The target is Synaptotagmin-12.

Target sequence: MFSLSYLPTAERLTVVVVKARNLKFPQDRESGDSFVKVYLLQHGKKVHKKRTSVKKRERSPIFNEAMIFSVPVHTLQTIQLRVTVAESTGESRTCPIGHVIVGTQASGKALSHWNQMLSSLRKPIAMWHPLRK

Starting nanobody, numbered sequentially along its chain: EVQLVESGGGLVQPGGSLRLSCAASGRTSSILEMGWFRQAPGKGRELVASILISTGSTYYPDSVEGRFTISRDNAKRMVYLQMNSLRAEDTAVYYCAADTGLNRSEEFEYWGQGTQVTVSS

Co-folded model of the target and the binder:
């Protein structure tokens, strides 16, 4: 679950990574060390990246961590957010668990989330998203 | 403080349907999310559905396979669980739970006393 909000006067896109549930770790492990990466994409290219802290040995971690991106109003129609949940398996080693992409080119819940953010400016809009591999 | 009261449990045949209700009272304006958990004898509690109060966004684990539907009526301060295509393994005590976002170590802070659902074959 994460929330989206956009403040047009400051050109600020805020993502709050709230929590995840029922993360499926490799080798059917009950839990693992997880974190969330959020990429800002412009025309399919990664232009910014932010990540949460690591939550240790949790299957359903609670993050409650905010990420702020500078997003000019004229770019809102061409940007995407890629939200990836990943496992930290050691020093610098990570393994993706799954992701979701939101933006104008998305579909279903992902597109609905983006559109609700745009129609309810300055208001955080939270949604559950299934992870894709 | 938030108080939760479940109702609608009972005995049902395999393949049958049942609708659980959860009435919320007290400081309900602070509730961010409500959910349904179940606990079978000798097993841990399992989340089977949740709903965000503000947006109506829902979550379901794979174990219910699209058989369960959570819904809300904010005006009545009610949350419902529609359970379809019931199986013997769905037999459990079902609990309503609520989160106000204050507890960082537990997802849900308030719990009802539970309602028994029995699927007999």
């Amino acid at each position: 679950m994460f929330s989206l909000s956009y403040l047009p006067t400051a050109e600020r896109l805020t993502v709050v990574v709230v929590k995840a549930r029922n993360l499926k770790f490799p080798q059917d492990r009950e839990s693992g060390d997880s974190f969330v990466k959020v990429y800002l994409l412009q025309h399919g290219k990664k232009v910014h990246k932010k990540r949460t802290s690591v939550k240790k040995r949790e299957r359903s971690p609670i993050f409650n961590e905010a990420m702020i991106f500078s997003v000019p109003v004229h770019t809102l129609q061409t940007i995407q957010l890629r939200v990836t949940v990943a496992e930290s398996t050691g020093e610098s080693r990570t393994c993706p668990i799954g992701h979701v992409i939101v933006g104008t080119q998305a579909s279903g819940k992902a597109l609905s989330h983006w559109n609700q953010m745009l129609s309810s400016l300055r208001k955080p809009i939270a949604m559950w998203h299934p992870l894709r591999k | 403080e938030v108080q939760l009261v479940e109702s609608g449990g009972g005995l049902v045949q395999p393949g049958g349907s049942l609708r659980l209700s959860c009435a919320a009272s007290g400081r309900t304006s602070s509730i961010l999310e409500m959910g349904w958990f179940r606990q079978a004898p000798g097993k841990g509690r399992e989340l089977v559905a949740s709903i965000l109060i503000s947006t109506g966004s829902t979550y379901y684990p794979d174990s219910v396979e699209g058989r369960f539907t959570i819904s809300r009526d904010n005006a009545k301060r009610m949350v419902y669980l529609q359970m379809n295509s019931l199986r013997a393994e769905d037999t459990a005590v079902y609990y309503c739970a609520a989160d106000t976002g204050l507890n960082r170590s537990e997802e849900f802070e308030y719990w009802g006393q539970g309602t028994q659902v029995t699927v007999s074959s």

All structures and binding changes here are computed rather than measured, and reflect how a prediction model rates each variant's interface.

Would L52N, in the binder's CDR2, make it bind any differently from the starting design? Yes, far more weakly, according to the prediction. Leu52 rests against the target's Met1, Ala126 and Trp128, and with asparagine the model finds no convincing way to dock the binder. A polar amide is probably a poor partner for this hydrophobic patch.

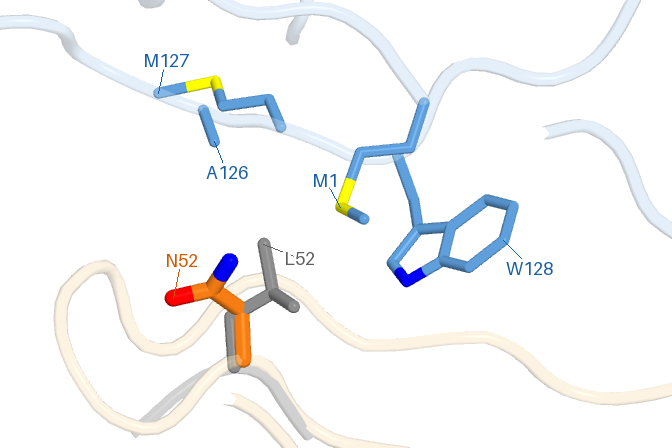
L52N laid onto the earlier pose near the target's Met1, Ala126, Met127 and Trp128, with the old side chain gray, the new one orange and target residues blue. Dashes in these pictures mark polar contacts in a single prediction; only those that persist from model to model count as bonds in the text.

Is the starting binder improved by S57N, also in CDR2? It appears not; predicted binding worsens sharply. The binder's Ser57 lies against the target's Met127 and hydrogen-bonds to the backbone of Trp128, while the variant has no reliable placement. Asparagine can form hydrogen bonds too, but may be too long to make this one.

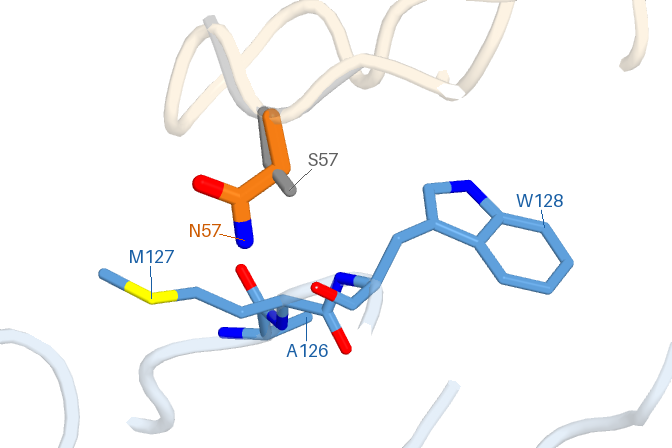
S57N laid onto the earlier pose, beside the target's Ala126, Met127 and Trp128.

Suppose S50M and Y59F in CDR2 and F108I in CDR3 were introduced together. What would happen to binding? It would probably weaken greatly. All three binder positions meet the target's Arg21: Ser50 hydrogen-bonds to it, Tyr59 lies against it and Phe108 grazes it. Tyr59 also contacts the target's Trp128 and hydrogen-bonds to Asn22. The variant cannot be docked with confidence, and no single edit can be blamed.

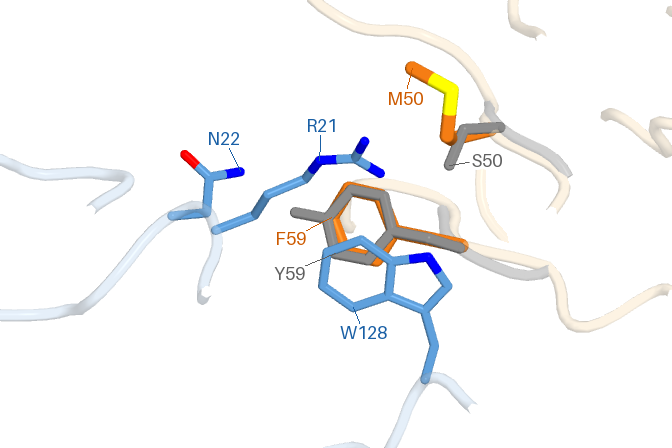
Y59F and S50M laid onto the earlier pose, with the target's Arg21, Asn22 and Trp128.

Would L52I change how the starting design binds? Yes, it is predicted to bind more strongly. Isoleucine keeps leucine's contacts with the target's Met1, Ala126 and Trp128 and adds Met127. Elsewhere, the binder's Glu33 now presses against the target's Trp128, and its Asp99 gains a salt bridge to the target's Lys19. Branching nearer the backbone seems to give a snugger hydrophobic fit. This becomes the best design so far.

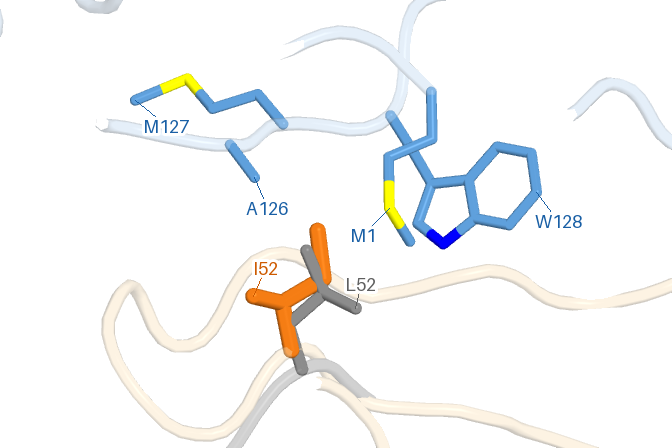
L52I among the target's Met1, Ala126, Met127 and Trp128.

Is this binder improved by E106K, in CDR3? It appears so, in the model. The edit reverses a charge, yet glutamate and lysine alike only brush the target's Ile62, so the contacts do not explain the gain. E106K is carried forward with L52I.

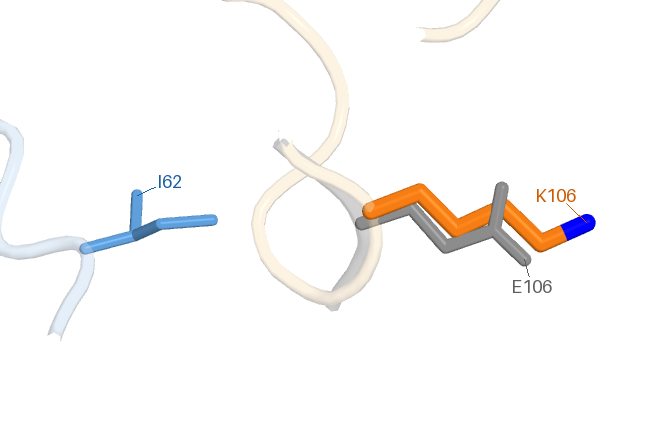
E106K near the target's Ile62.

Suppose Y59V were introduced into the best design so far. What would happen to its binding? It would probably weaken a great deal. The binder's Tyr59 lies against the target's Arg21 and Trp128 and hydrogen-bonds to Asn22; with valine, the docking becomes uncertain. A short, branched side chain presumably cannot cover the surface that an aromatic ring does.

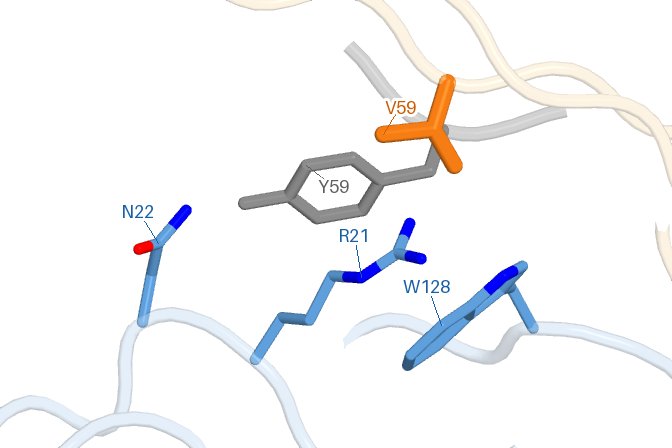
Y59V with the target's Arg21, Asn22 and Trp128.

Would S105E, in CDR3, alter binding relative to the best design so far? No, the prediction is essentially unchanged. Serine and glutamate both make only glancing contact with the target's Ile62, so the added charge seems to have little to act on. This step is not kept.

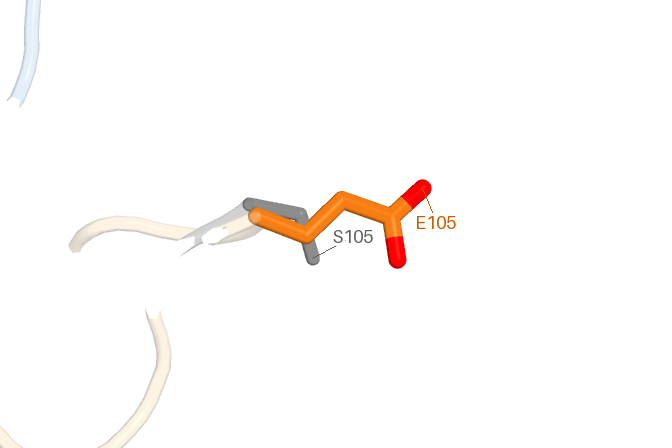
S105E, with no target residue close enough to be drawn.

Is the binder improved by E33L, in CDR1? It appears not; modelled binding falls steeply. The binder's Glu33 forms salt bridges with the target's Lys19 and Arg21, and both touches and hydrogen-bonds to Trp128. Leucine offers neither a charge nor a hydrogen-bonding side chain, which likely explains why no dependable complex emerges.

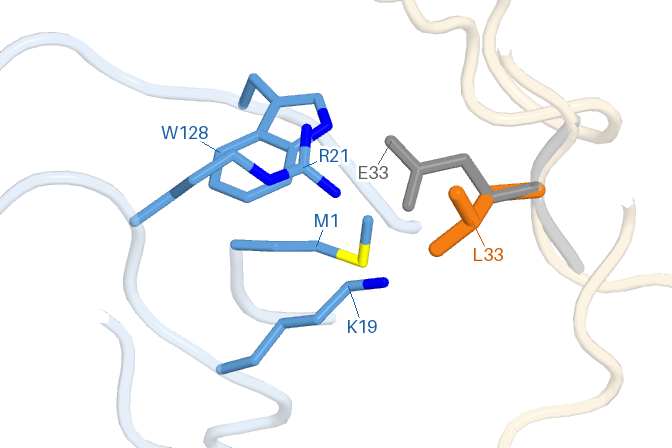
E33L laid onto the earlier pose, with the target's Met1, Lys19, Arg21 and Trp128.

Suppose Y59F were introduced along with the CDR3 edits S105E and E109L. What would happen to binding? It would likely improve. The binder's Phe59 loses tyrosine's hydrogen bond to the target's Asn22, but rests against that residue as well as Arg21 and Trp128. Binder position 105 still just skims the target's Ile62, and position 109 makes no lasting contact before or after. The binder's Glu107 also gains contact with the target's Ile62.

S105E made little difference alone, but this step cannot assign credit to any one edit. It does suggest that the tyrosine hydroxyl is dispensable. All three edits join the best design so far.

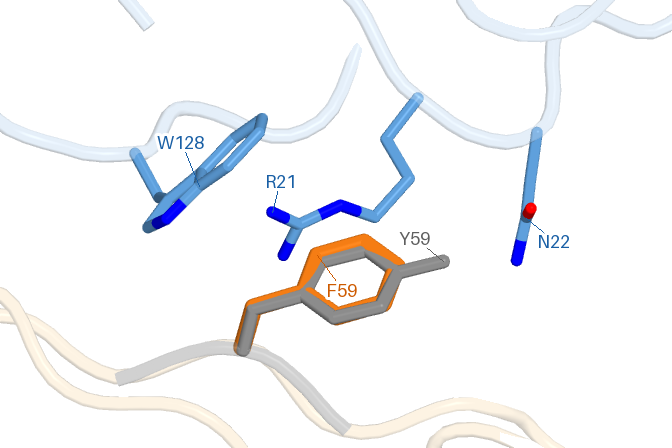
Y59F against the target's Arg21, Asn22 and Trp128.

Would I52R make the new best design bind any differently? Yes, it is expected to bind far more weakly. The binder's Ile52 nestles among the target's Met1, Ala126, Met127 and Trp128, and with arginine the model cannot settle on a placement. A long, charged side chain probably suits this hydrophobic patch poorly, especially with the target's positive Lys19 nearby.

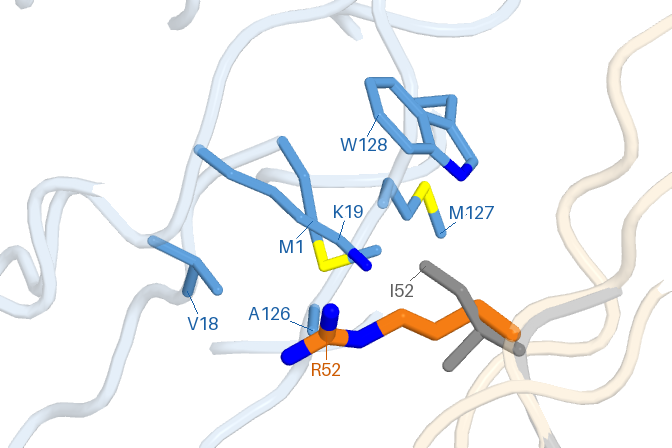
I52R laid onto the earlier pose, with the target's Met1, Val18, Lys19, Ala126, Met127 and Trp128.

Is the best design so far improved by F108K? It appears not; predicted binding is much worse. The binder's Phe108 only grazes the target's Arg21, yet the lysine variant has no trustworthy docking. So light a contact does not explain the loss, though the ring may help hold CDR3 in shape.

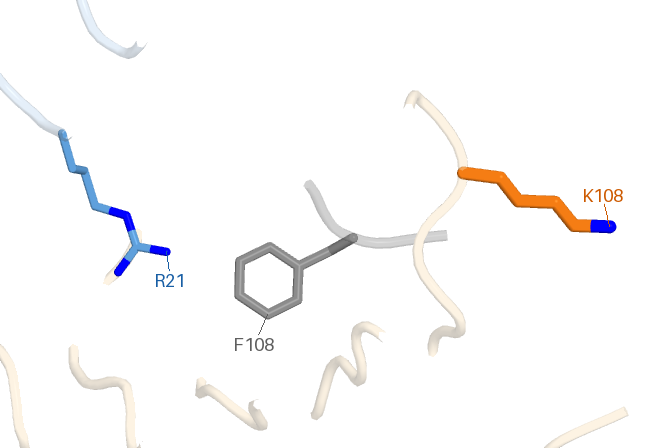
F108K laid onto the earlier pose, near the target's Arg21.

Suppose S57K were introduced into the binder. What would happen to its binding? It would probably weaken severely. Serine's contact with the target's Met127 and its hydrogen bond to the Trp128 backbone give way to an uncertain arrangement. Taken with S57N, this suggests that a position so near the target's backbone has room only for a small side chain.

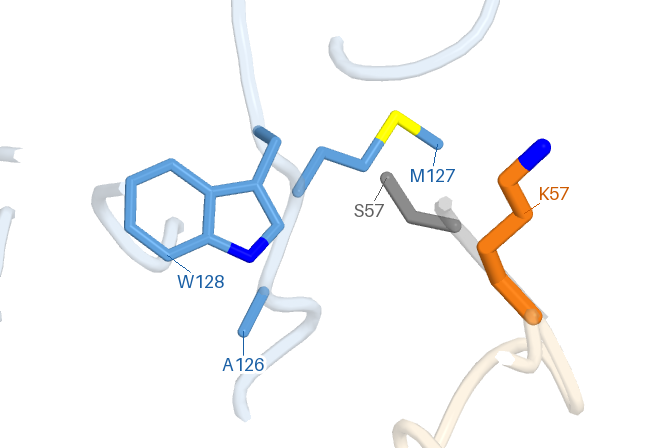
S57K beside the target's Ala126, Met127 and Trp128.

Would E107T, in CDR3, change binding compared with the best design so far? Yes, the computed binding is weaker. The binder's Glu107 forms salt bridges with the target's Lys19 and Arg21 and lies against Lys19 and Ile62. Threonine keeps only the Ile62 contact. The binder still docks, but the missing charge pairs are the likely cost.

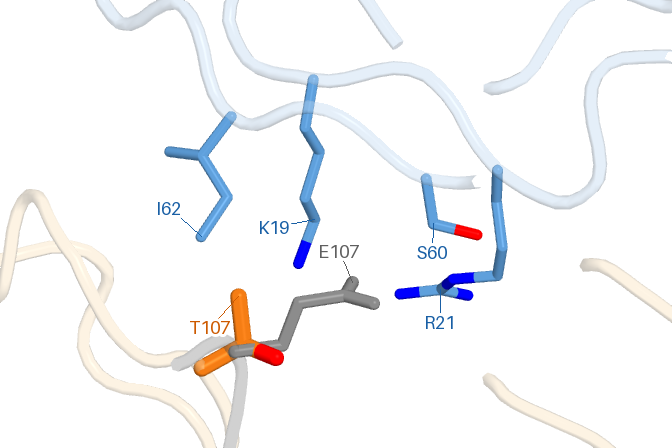
E107T with the target's Lys19, Arg21, Ser60 and Ile62.

Is the binder improved by F59W? It appears not; the prediction hardly moves. Tryptophan meets the same target residues as phenylalanine: Arg21, Asn22 and Trp128. The site seems to welcome an aromatic face without rewarding a larger one, and the binder keeps Phe59.

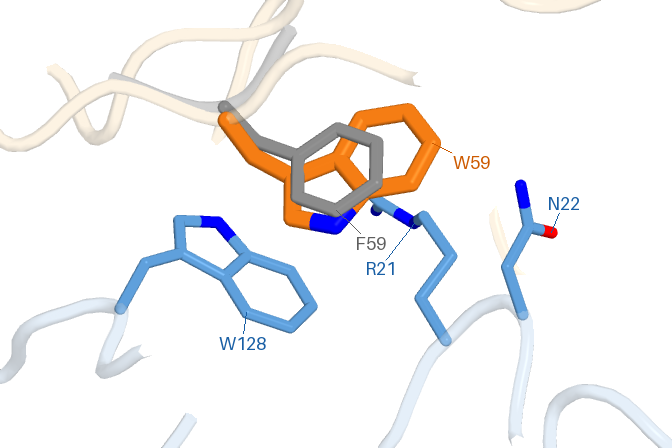
F59W against the target's Arg21, Asn22 and Trp128.

Suppose E107Y were introduced into the best design so far. What would happen to its binding? It would probably weaken drastically, and the binder can no longer be placed reliably. Like threonine, tyrosine lacks the charge to pair with the target's Lys19 and Arg21. Its bulky ring may also crowd the site, which would account for the larger loss.

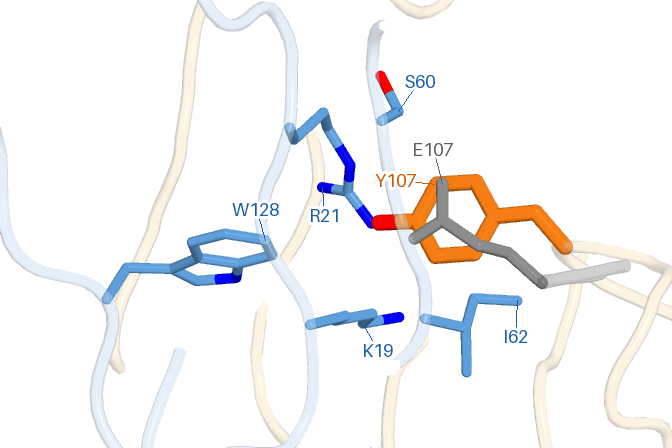
E107Y laid onto the earlier pose, with the target's Lys19, Arg21, Ser60, Ile62 and Trp128.

Would F108G leave the binder binding any differently? Yes, far more weakly in the model, which finds no secure docking. Glycine removes the side chain that brushed the target's Arg21. Since both this edit and lysine fare badly, the binder's Phe108 plausibly matters for supporting its own loop, though the contacts cannot confirm this.

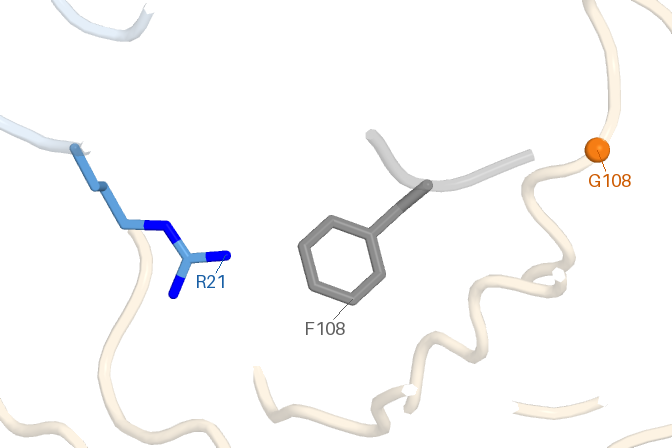
F108G laid onto the earlier pose, near the target's Arg21.

Is the best design so far improved by I52S? It appears not; predicted binding drops sharply. Serine makes a hydrogen bond to the backbone of the target's Ala126, but isoleucine's packing against Met1, Ala126, Met127 and Trp128 is lost, and the binder shifts on the target. The new bond apparently cannot replace that hydrophobic contact.

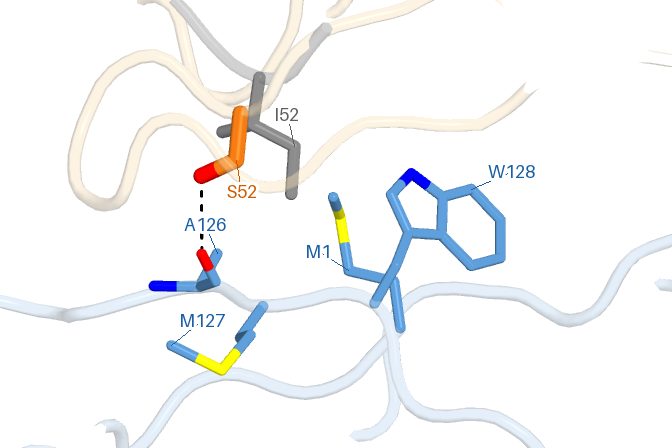
I52S with the target's Met1, Ala126, Met127 and Trp128.

The best design overall carries L52I, Y59F, S105E, E106K and E109L. It has a confidently modelled interface and is predicted to bind far better than the starting nanobody.

Final sequence: EVQLVESGGGLVQPGGSLRLSCAASGRTSSILEMGWFRQAPGKGRELVASIIISTGSTFYPDSVEGRFTISRDNAKRMVYLQMNSLRAEDTAVYYCAADTGLNREKEFLYWGQGTQVTVSS

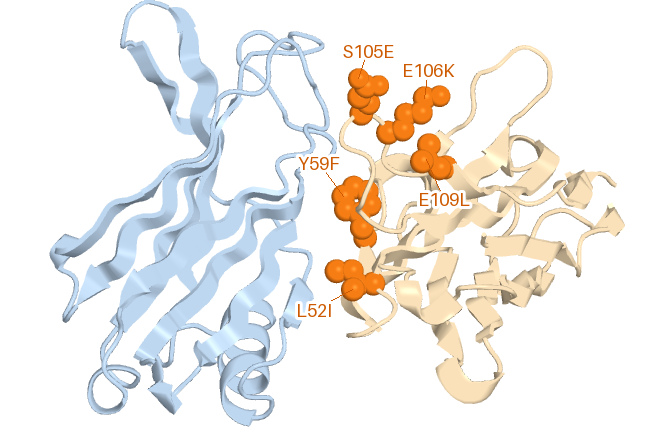
The final complex, with the target pale blue, the binder pale orange and the side chains that differ from the start as orange spheres.

Against this target, the predictions favor acidic side chains facing its Lys19 and Arg21. The binder's Glu33 and Glu107 pair with both, and neither does well with the uncharged replacements tried. The binder's Asp99 adds a salt bridge to Lys19, while its Ser50 and framework Leu47 meet Arg21.

The target's patch of Met1, Ala126, Met127 and Trp128 favors a branched hydrophobic side chain at binder position 52, with isoleucine ahead of leucine. Beside it, small hydroxyl-bearing residues suit the target's backbone: the binder's Thr55 hydrogen-bonds to Ala126 and its Ser57 to Trp128. Binder position 59 favors an aromatic ring against the target's Arg21, Asn22 and Trp128.

The predictions argue against polar or charged residues at binder position 52, larger ones at 57, a short side chain at 59, and giving up Phe108, however light its contact. Binder positions 105, 106 and 109, at the margin of the interface, appear to leave more room for change.